Engineer: A tyrosine sits on one of this target's helices, on a face rich in acidic residues. The target is an Hpt domain-containing protein from Desulfobacterales, and the binder is an antibody Fv.

Target sequence: MKQTITVKSKIKKFIPQFLENTKNDIELLKKSLQAKNYDEIHRNAHSMKGYAKPFGFGYLGELAAQLQQAAKDQAFEDAESLIEELDEYYDNIEIVYS

Starting binder: VH: QVQLVQSGAEVKKPGSSVKVSCKASGYTFTKSFIHWVRQAPGQGLEWIGYINPKSGKTEYNQKFKDKATITADESTNTAYMELSSLRSEDTAVYYCARAVFGVLYWGQGTLVTVSS VL: DIQMTQSPSTLSASVGDRVTITCSASSSIWSVHWYQQKPGKAPKLLIYTTNNLESGVPARFSGSGSGTEFTLTISSLQPDDFATYYCHQGNLFRSTFGQGTKVEVK

Here is the predicted structure of the unmutated complex.
Amino acid sequence: MKQTITVKSKIKKFIPQFLENTKNDIELLKKSLQAKNYDEIHRNAHSMKGYAKPFGFGYLGELAAQLQQAAKDQAFEDAESLIEELDEYYDNIEIVYS
Amino acid sequence: QVQLVQSGAEVKKPGSSVKVSCKASGYTFTKSFIHWVRQAPGQGLEWIGYINPKSGKTEYNQKFKDKATITADESTNTAYMELSSLRSEDTAVYYCARAVFGVLYWGQGTLVTVSS
Amino acid sequence: DIQMTQSPSTLSASVGDRVTITCSASSSIWSVHWYQQKPGKAPKLLIYTTNNLESGVPARFSGSGSGTEFTLTISSLQPDDFATYYCHQGNLFRSTFGQGTKVEVK
Repeated sequence: MKQTITVKSKIKKFIPQFLENTKNDIELLKKSLQAKNYDEIHRNAHSMKGYAKPFGFGYLGELAAQLQQAAKDQAFEDAESLIEELDEYYDNIEIVYS
Repeated sequence: QVQLVQSGAEVKKPGSSVKVSCKASGYTFTKSFIHWVRQAPGQGLEWIGYINPKSGKTEYNQKFKDKATITADESTNTAYMELSSLRSEDTAVYYCARAVFGVLYWGQGTLVTVSS
Repeated sequence: DIQMTQSPSTLSASVGDRVTITCSASSSIWSVHWYQQKPGKAPKLLIYTTNNLESGVPARFSGSGSGTEFTLTISSLQPDDFATYYCHQGNLFRSTFGQGTKVEVK
């Protein structure tokens, strides 16, 4: 089932780049997790937290914030679960414009 | 339409066990965590634990770690919770709920009554 | 383990009243969700991620807050709104709930 996210029409032109950046960041997170590179996970999660909220993607920002903390704690299983949820969320969003 | 349909009410004696089922339909079973929540008579909601049906990973509230066992069967789209060594304090309604991006959507509940 | 504390535990109100229920977290959290429960029924989602109204939920319901303090507001209480309300957080997929707030007829 897709999750519908309503985005303001005035930012519509930025959405394709936002989605591409998000996908690339998730793929980088997966690689960083395999390498147990917690510094990279932390930095990437911080970046994602920063750009998610202005686009109205509150849950993405919430997951990124939790992942930033999990990386700080070097909590592998928490980070793994959060990255899996990020990936699933990305694959199931549907955007409508207001 | 998405549904979580739980097994029927149970009356059990102290010291026995019970296994409650939660059959999912209308979505891809492995894409949502299944949570279990209990509500004793007149009381609030108390989280028991979850299972990720894709990986089989479980997490429990410490209070229920030695009481509850959560499993899932992908072939039947069904999650289970088994309660062991039942006592009268285990009398409650037990809910399953699926998590969709942090939010819980609930089954109808299963009353488990433990009495002599 | 993040503890959620609701207040008040019980609230007596009349139809038409503005009702406010608060939920306090033991440490800072990103968001809460709010559920309504009537006797003999499963909880029903009202508001997700602090301030988003679930489909089919009347506009008189709203949510706000951040950090450790969150509120559910019913702008003009209706007969259908006499129920128990729970806040919920799901940090690291581990759920905790407030103790509940029963809204009953004054």

How does the binder meet that tyrosine?

Analyst: All structures and outcomes here are computed, not measured. The tyrosine is Y59. In CDR-H3, H:F101 rests against it and the backbone of H:G102 hydrogen-bonds to it. H: and L: mark the heavy and light chains, target residues have no prefix, and numbering is sequential along each chain. Each round alters the template, the best design so far.

Engineer: H:K57 in CDR-H2 hydrogen-bonds to S81. Does H:K57N damage the interface?

Analyst: No, it likely benefits binding, and it enters the template. The asparagine makes no lasting contact, but the binder repositions. H:F101 gains E85 and L:W30 gains G58, while L:W30 leaves A65, L:S31 loses its bond to E62 and H:K31 stops packing against E88. The shorter side chain may allow a better overall fit.

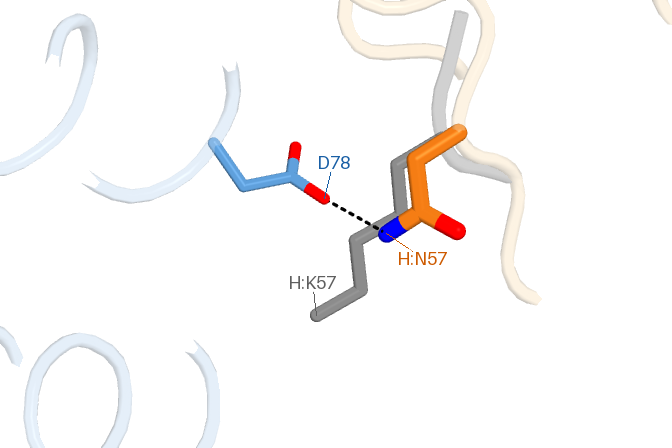
H:K57N near D78, with the old binder laid onto the new pose, the old side chain gray, the new one orange and target residues blue. Throughout, dashed lines are the polar contacts of just the one model drawn; the discussion ignores those that don't recur across predictions.

Engineer: In the same loop, H:N52 only grazes S81. Does H:N52R improve binding?

Analyst: No, predicted binding is worse. Arginine forms a salt bridge with D78 and a hydrogen bond to Q66, but the H:G102 bond to Y59 and the L:F93 contact with L82 disappear. Accommodating the long side chain may cost more than it earns.

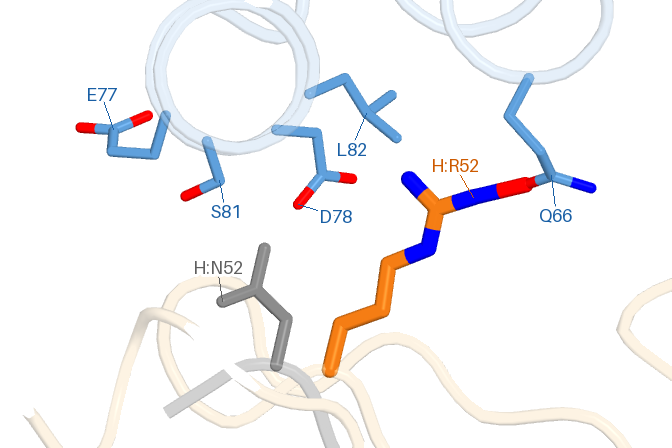
H:N52R with Q66, E77, D78, S81 and L82.

Engineer: L:N91 in CDR-L3 brushes E62. How does L:N91T affect the thermodynamic favourability of binding?

Analyst: It is essentially unaffected in the prediction, so the template stays. Threonine sits against E62, while H:G102 loses its bond to Y59. The two effects may cancel.

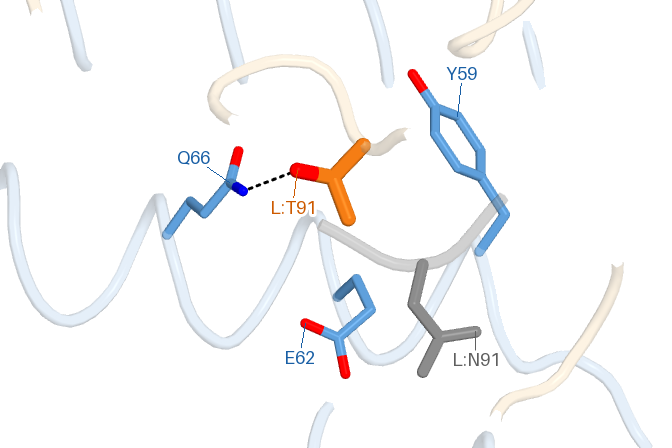
L:N91T with Y59, E62 and Q66, the old binder laid onto the new pose.

Engineer: L:W30 in CDR-L1 lies against K53 and G58. Would L:W30L harm the interface?

Analyst: Yes, binding likely suffers. Leucine keeps G58 but loses K53. A broad indole can cover both a glycine's exposed backbone and a lysine's long side chain, and leucine is probably too small for that.

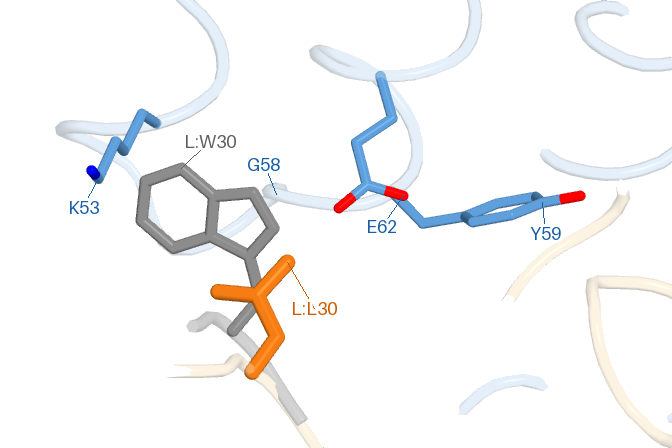
L:W30L with K53, G58, Y59 and E62.

Engineer: L:T49 in CDR-L2 has a glancing contact with Q3. Is binding better with L:T49H?

Analyst: No, it is predicted to be roughly neutral, and threonine stays. Histidine hydrogen-bonds to Q3 and meets Y59. Those contacts may only repay the cost of taking polar groups out of water.

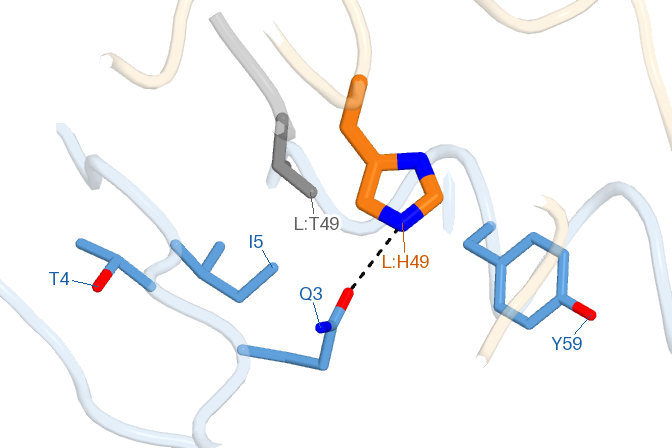
L:T49H with Q3, T4, I5 and Y59.

Engineer: H:S55 in CDR-H2 has no persistent contact with the target. What does H:S55I do to the favourability of binding?

Analyst: It goes down sharply in the prediction. Isoleucine just skims E77, E80 and S81. A bulky hydrophobic group probably suits this polar, acidic patch poorly.

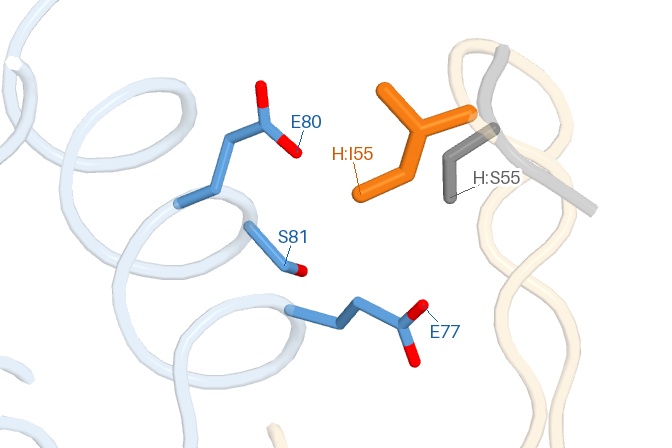
H:S55I with E77, E80 and S81, the old binder laid onto the new pose.

Engineer: H:S32 in CDR-H1 also makes no regular contact. Does H:S32H damage the interface?

Analyst: No, binding likely benefits, and the change joins H:K57N in the template. Histidine makes no regular contact either, so contacts don't explain the gain. It might support the neighbouring loops.

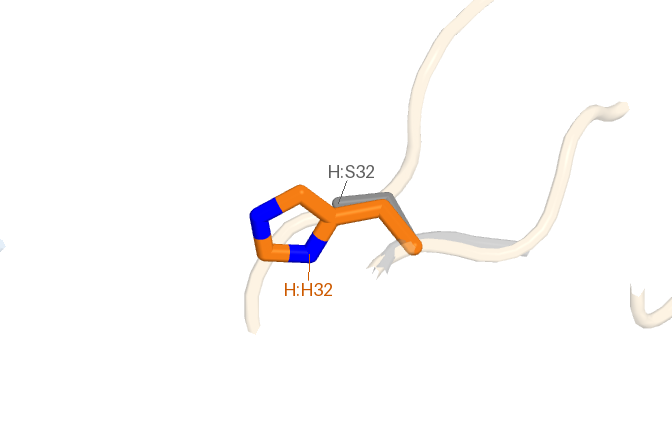
H:S32H, with no target residue close enough to draw.

Engineer: H:T58 in CDR-H2 does not engage the target. Does H:T58S improve binding?

Analyst: Yes, predicted binding improves, and this change is kept too. Serine stays clear of the target, but its neighbour H:N57 gains a hydrogen bond to D78. Removing a methyl group may let the loop settle into a better position.

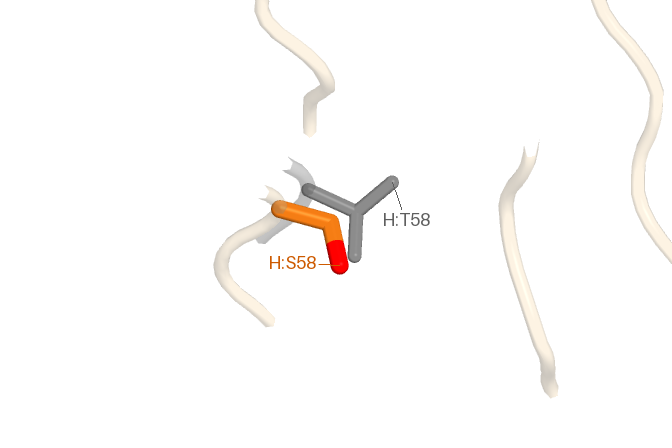
H:T58S, with no target residue within drawing range.

Engineer: In this template, H:S55 touches E77 and hydrogen-bonds to D78. How does H:S55P affect favourability?

Analyst: The computed favourability drops steeply. Proline loses both contacts and the binder moves. H:N52 lets go of D78 and H:K54 of E80, which new contacts by L:W30 and L:Y48 fail to offset. Proline has no hydrogen-bond donor and restricts the backbone, so it probably unsettles the whole loop.

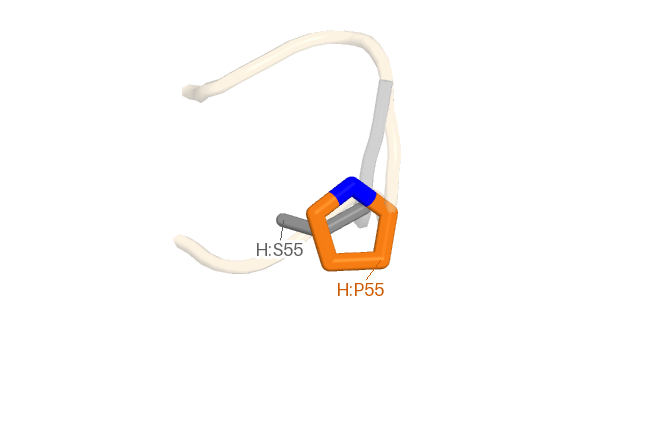
H:S55P, the old binder laid onto the new pose, with no target residue close enough to draw.

Engineer: L:F93 in CDR-L3 nestles among E62, L63, Q66 and L82. Does L:F93K hurt the interface?

Analyst: Yes, binding likely suffers. Of those partners, lysine keeps only Q66. L:L92 picks up L63 and E85, and the H:F101 backbone bonds to E85, but H:V100 loses M1. Despite the acids nearby, the leucines here seem to need a hydrophobic partner.

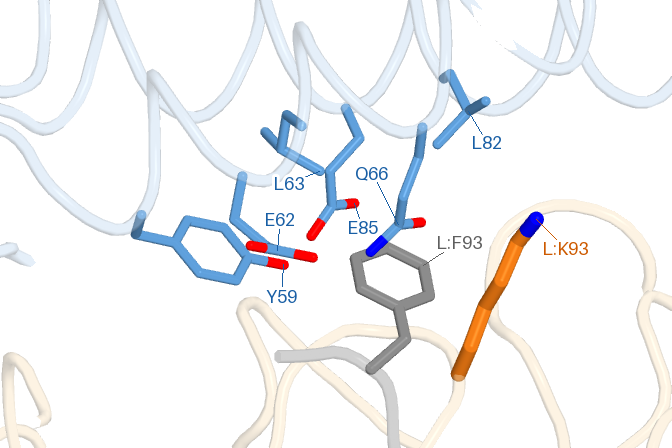
L:F93K with Y59, E62, L63, Q66, L82 and E85.

Engineer: Back at H:S55, beside E77 and bonded to D78, does H:S55L improve binding?

Analyst: No, predicted binding is far worse. The variant cannot be placed on the target reliably, so its contacts are unknown. Like isoleucine, leucine adds bulk and removes the hydroxyl, which may be the trouble.

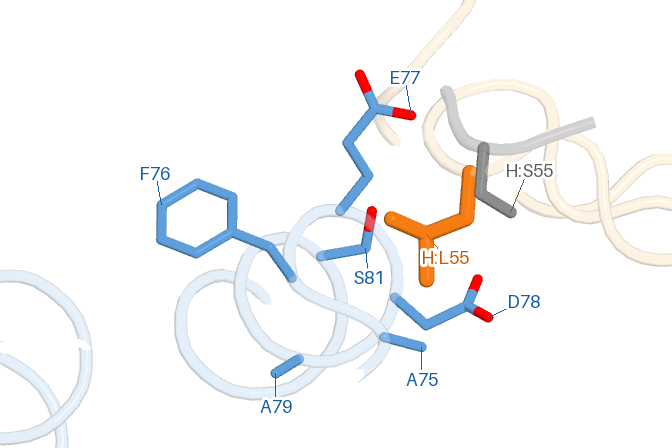
H:S55L near E77, D78 and S81, the variant laid onto the earlier design's pose.

Engineer: L:F93 still contacts E62, L63, Q66 and L82. What happens to favourability with L:F93W?

Analyst: It is predicted to fall a long way, further than with lysine. Tryptophan keeps both leucines but loses E62 and Q66. Hydrophobicity alone is apparently not enough, and the larger ring probably fits the space poorly.

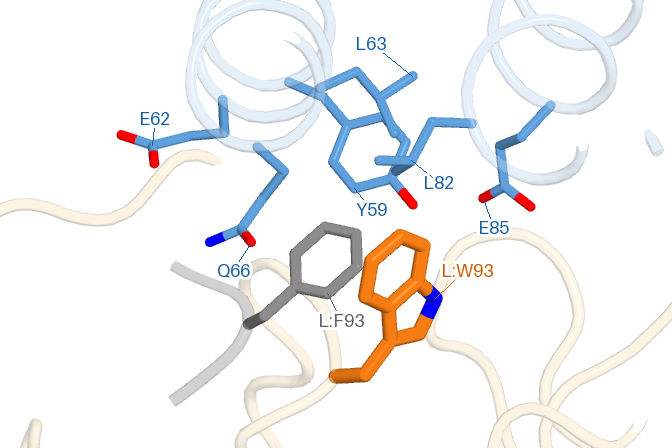
L:F93W with Y59, E62, L63, Q66, L82 and E85.

Engineer: H:Y50 in CDR-H2 lightly touches Q66. Does H:Y50K damage the interface?

Analyst: Yes, binding likely suffers badly, and no trustworthy binding arrangement emerges. So faint a contact doesn't explain that. The ring may help hold the binder's own loops in shape.

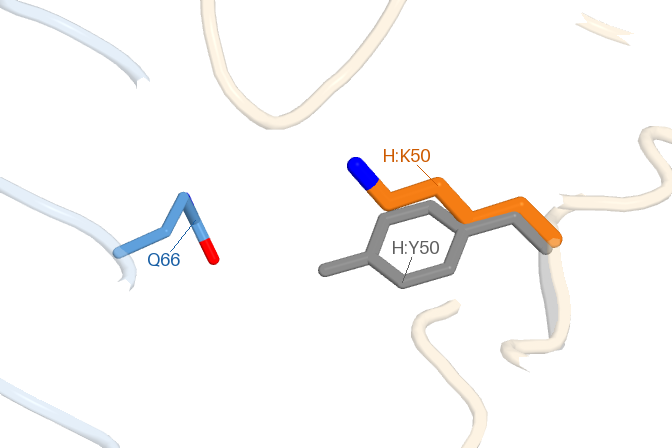
H:Y50K near Q66, the variant laid onto the earlier design's pose.

Engineer: H:N57 rests against D78 and hydrogen-bonds to it. Does H:N57K, restoring the starting residue, improve binding?

Analyst: No, it makes predicted binding worse. Lysine forms a salt bridge with D78, but the binder reorients. L:W30 and L:Y48 gain contacts, while H:N52 loses its bonds to D78 and S81, and H:K54 no longer lies against E80. As in the first round, the shorter asparagine seems to allow a better fit.

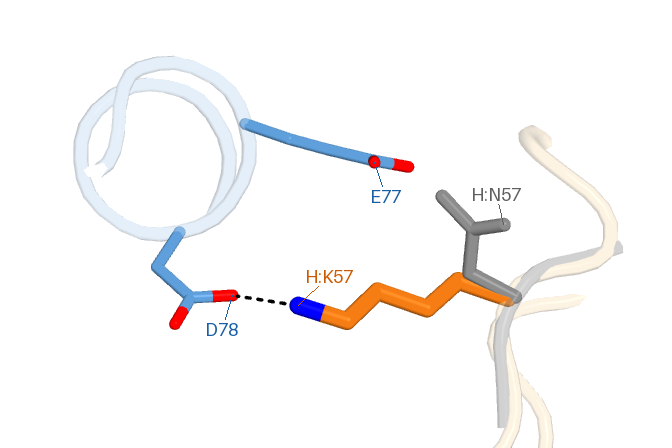
H:N57K with E77 and D78, the old binder laid onto the new pose.

Engineer: Given the contacts of H:S55 with E77 and D78, how does H:S55R affect favourability?

Analyst: It goes down greatly in the prediction. Arginine forms salt bridges with E77 and E80, and the L:L92 backbone bonds to Q66. But the D78 bonds from both this position and H:N52 are lost, and H:K54 loses E80. All the replacements tried here are bulkier than serine and lack its hydroxyl, which may matter more than charge.

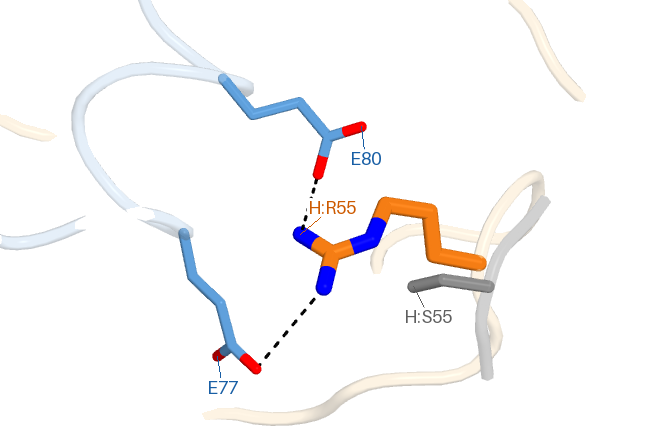
H:S55R with E77 and E80, the old binder laid onto the new pose.

Engineer: Which design is best overall?

Analyst: The template carrying H:K57N, H:S32H and H:T58S. Its predicted binding is far better than the starting design's, and its interface is modelled with confidence.

Final binder: VH: QVQLVQSGAEVKKPGSSVKVSCKASGYTFTKHFIHWVRQAPGQGLEWIGYINPKSGNSEYNQKFKDKATITADESTNTAYMELSSLRSEDTAVYYCARAVFGVLYWGQGTLVTVSS VL: DIQMTQSPSTLSASVGDRVTITCSASSSIWSVHWYQQKPGKAPKLLIYTTNNLESGVPARFSGSGSGTEFTLTISSLQPDDFATYYCHQGNLFRSTFGQGTKVEVK

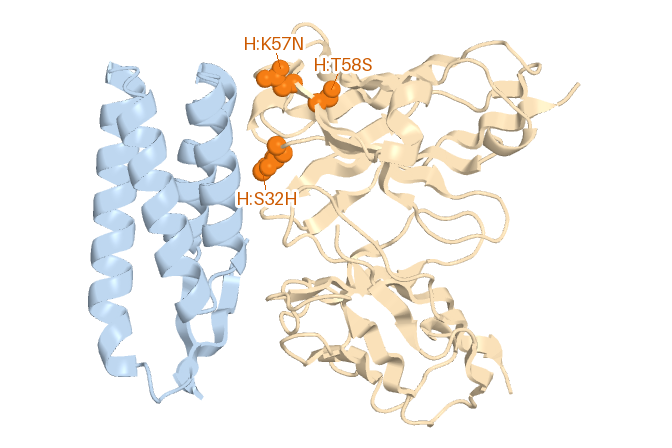
The final complex, with the target pale blue, the binder pale orange and side chains that differ from the start as orange spheres.

Engineer: What does this target want from a binder?

Analyst: The predictions favor aromatic side chains of the right size: phenylalanine at L:93 against L63 and L82, and tryptophan at L:30 across K53 and G58. They also favor keeping H:Y50, though it makes little contact.

Around D78, they favor short polar residues, with H:N52, H:S55 and H:N57 all hydrogen-bonding to it. H:H32 and H:S58 appear to help indirectly.

Other modelled contacts are untested by substitution. H:F101 spreads across Y59, Y89 and their neighbours, with H:G102 bonded to Y59. H:K54 pairs with E80 and E84, and H:K31 with E88. CDR-H3, L:Y48 and CDR-L2 hold the target's N-terminus, from M1 to T4.

The predictions argue against bulk or proline at H:55, and against adding positive charge simply because the surface is acidic. Arginine at H:52 or H:55 and lysine at H:57 all form salt bridges, yet each comes with lost contacts elsewhere and weaker predicted binding.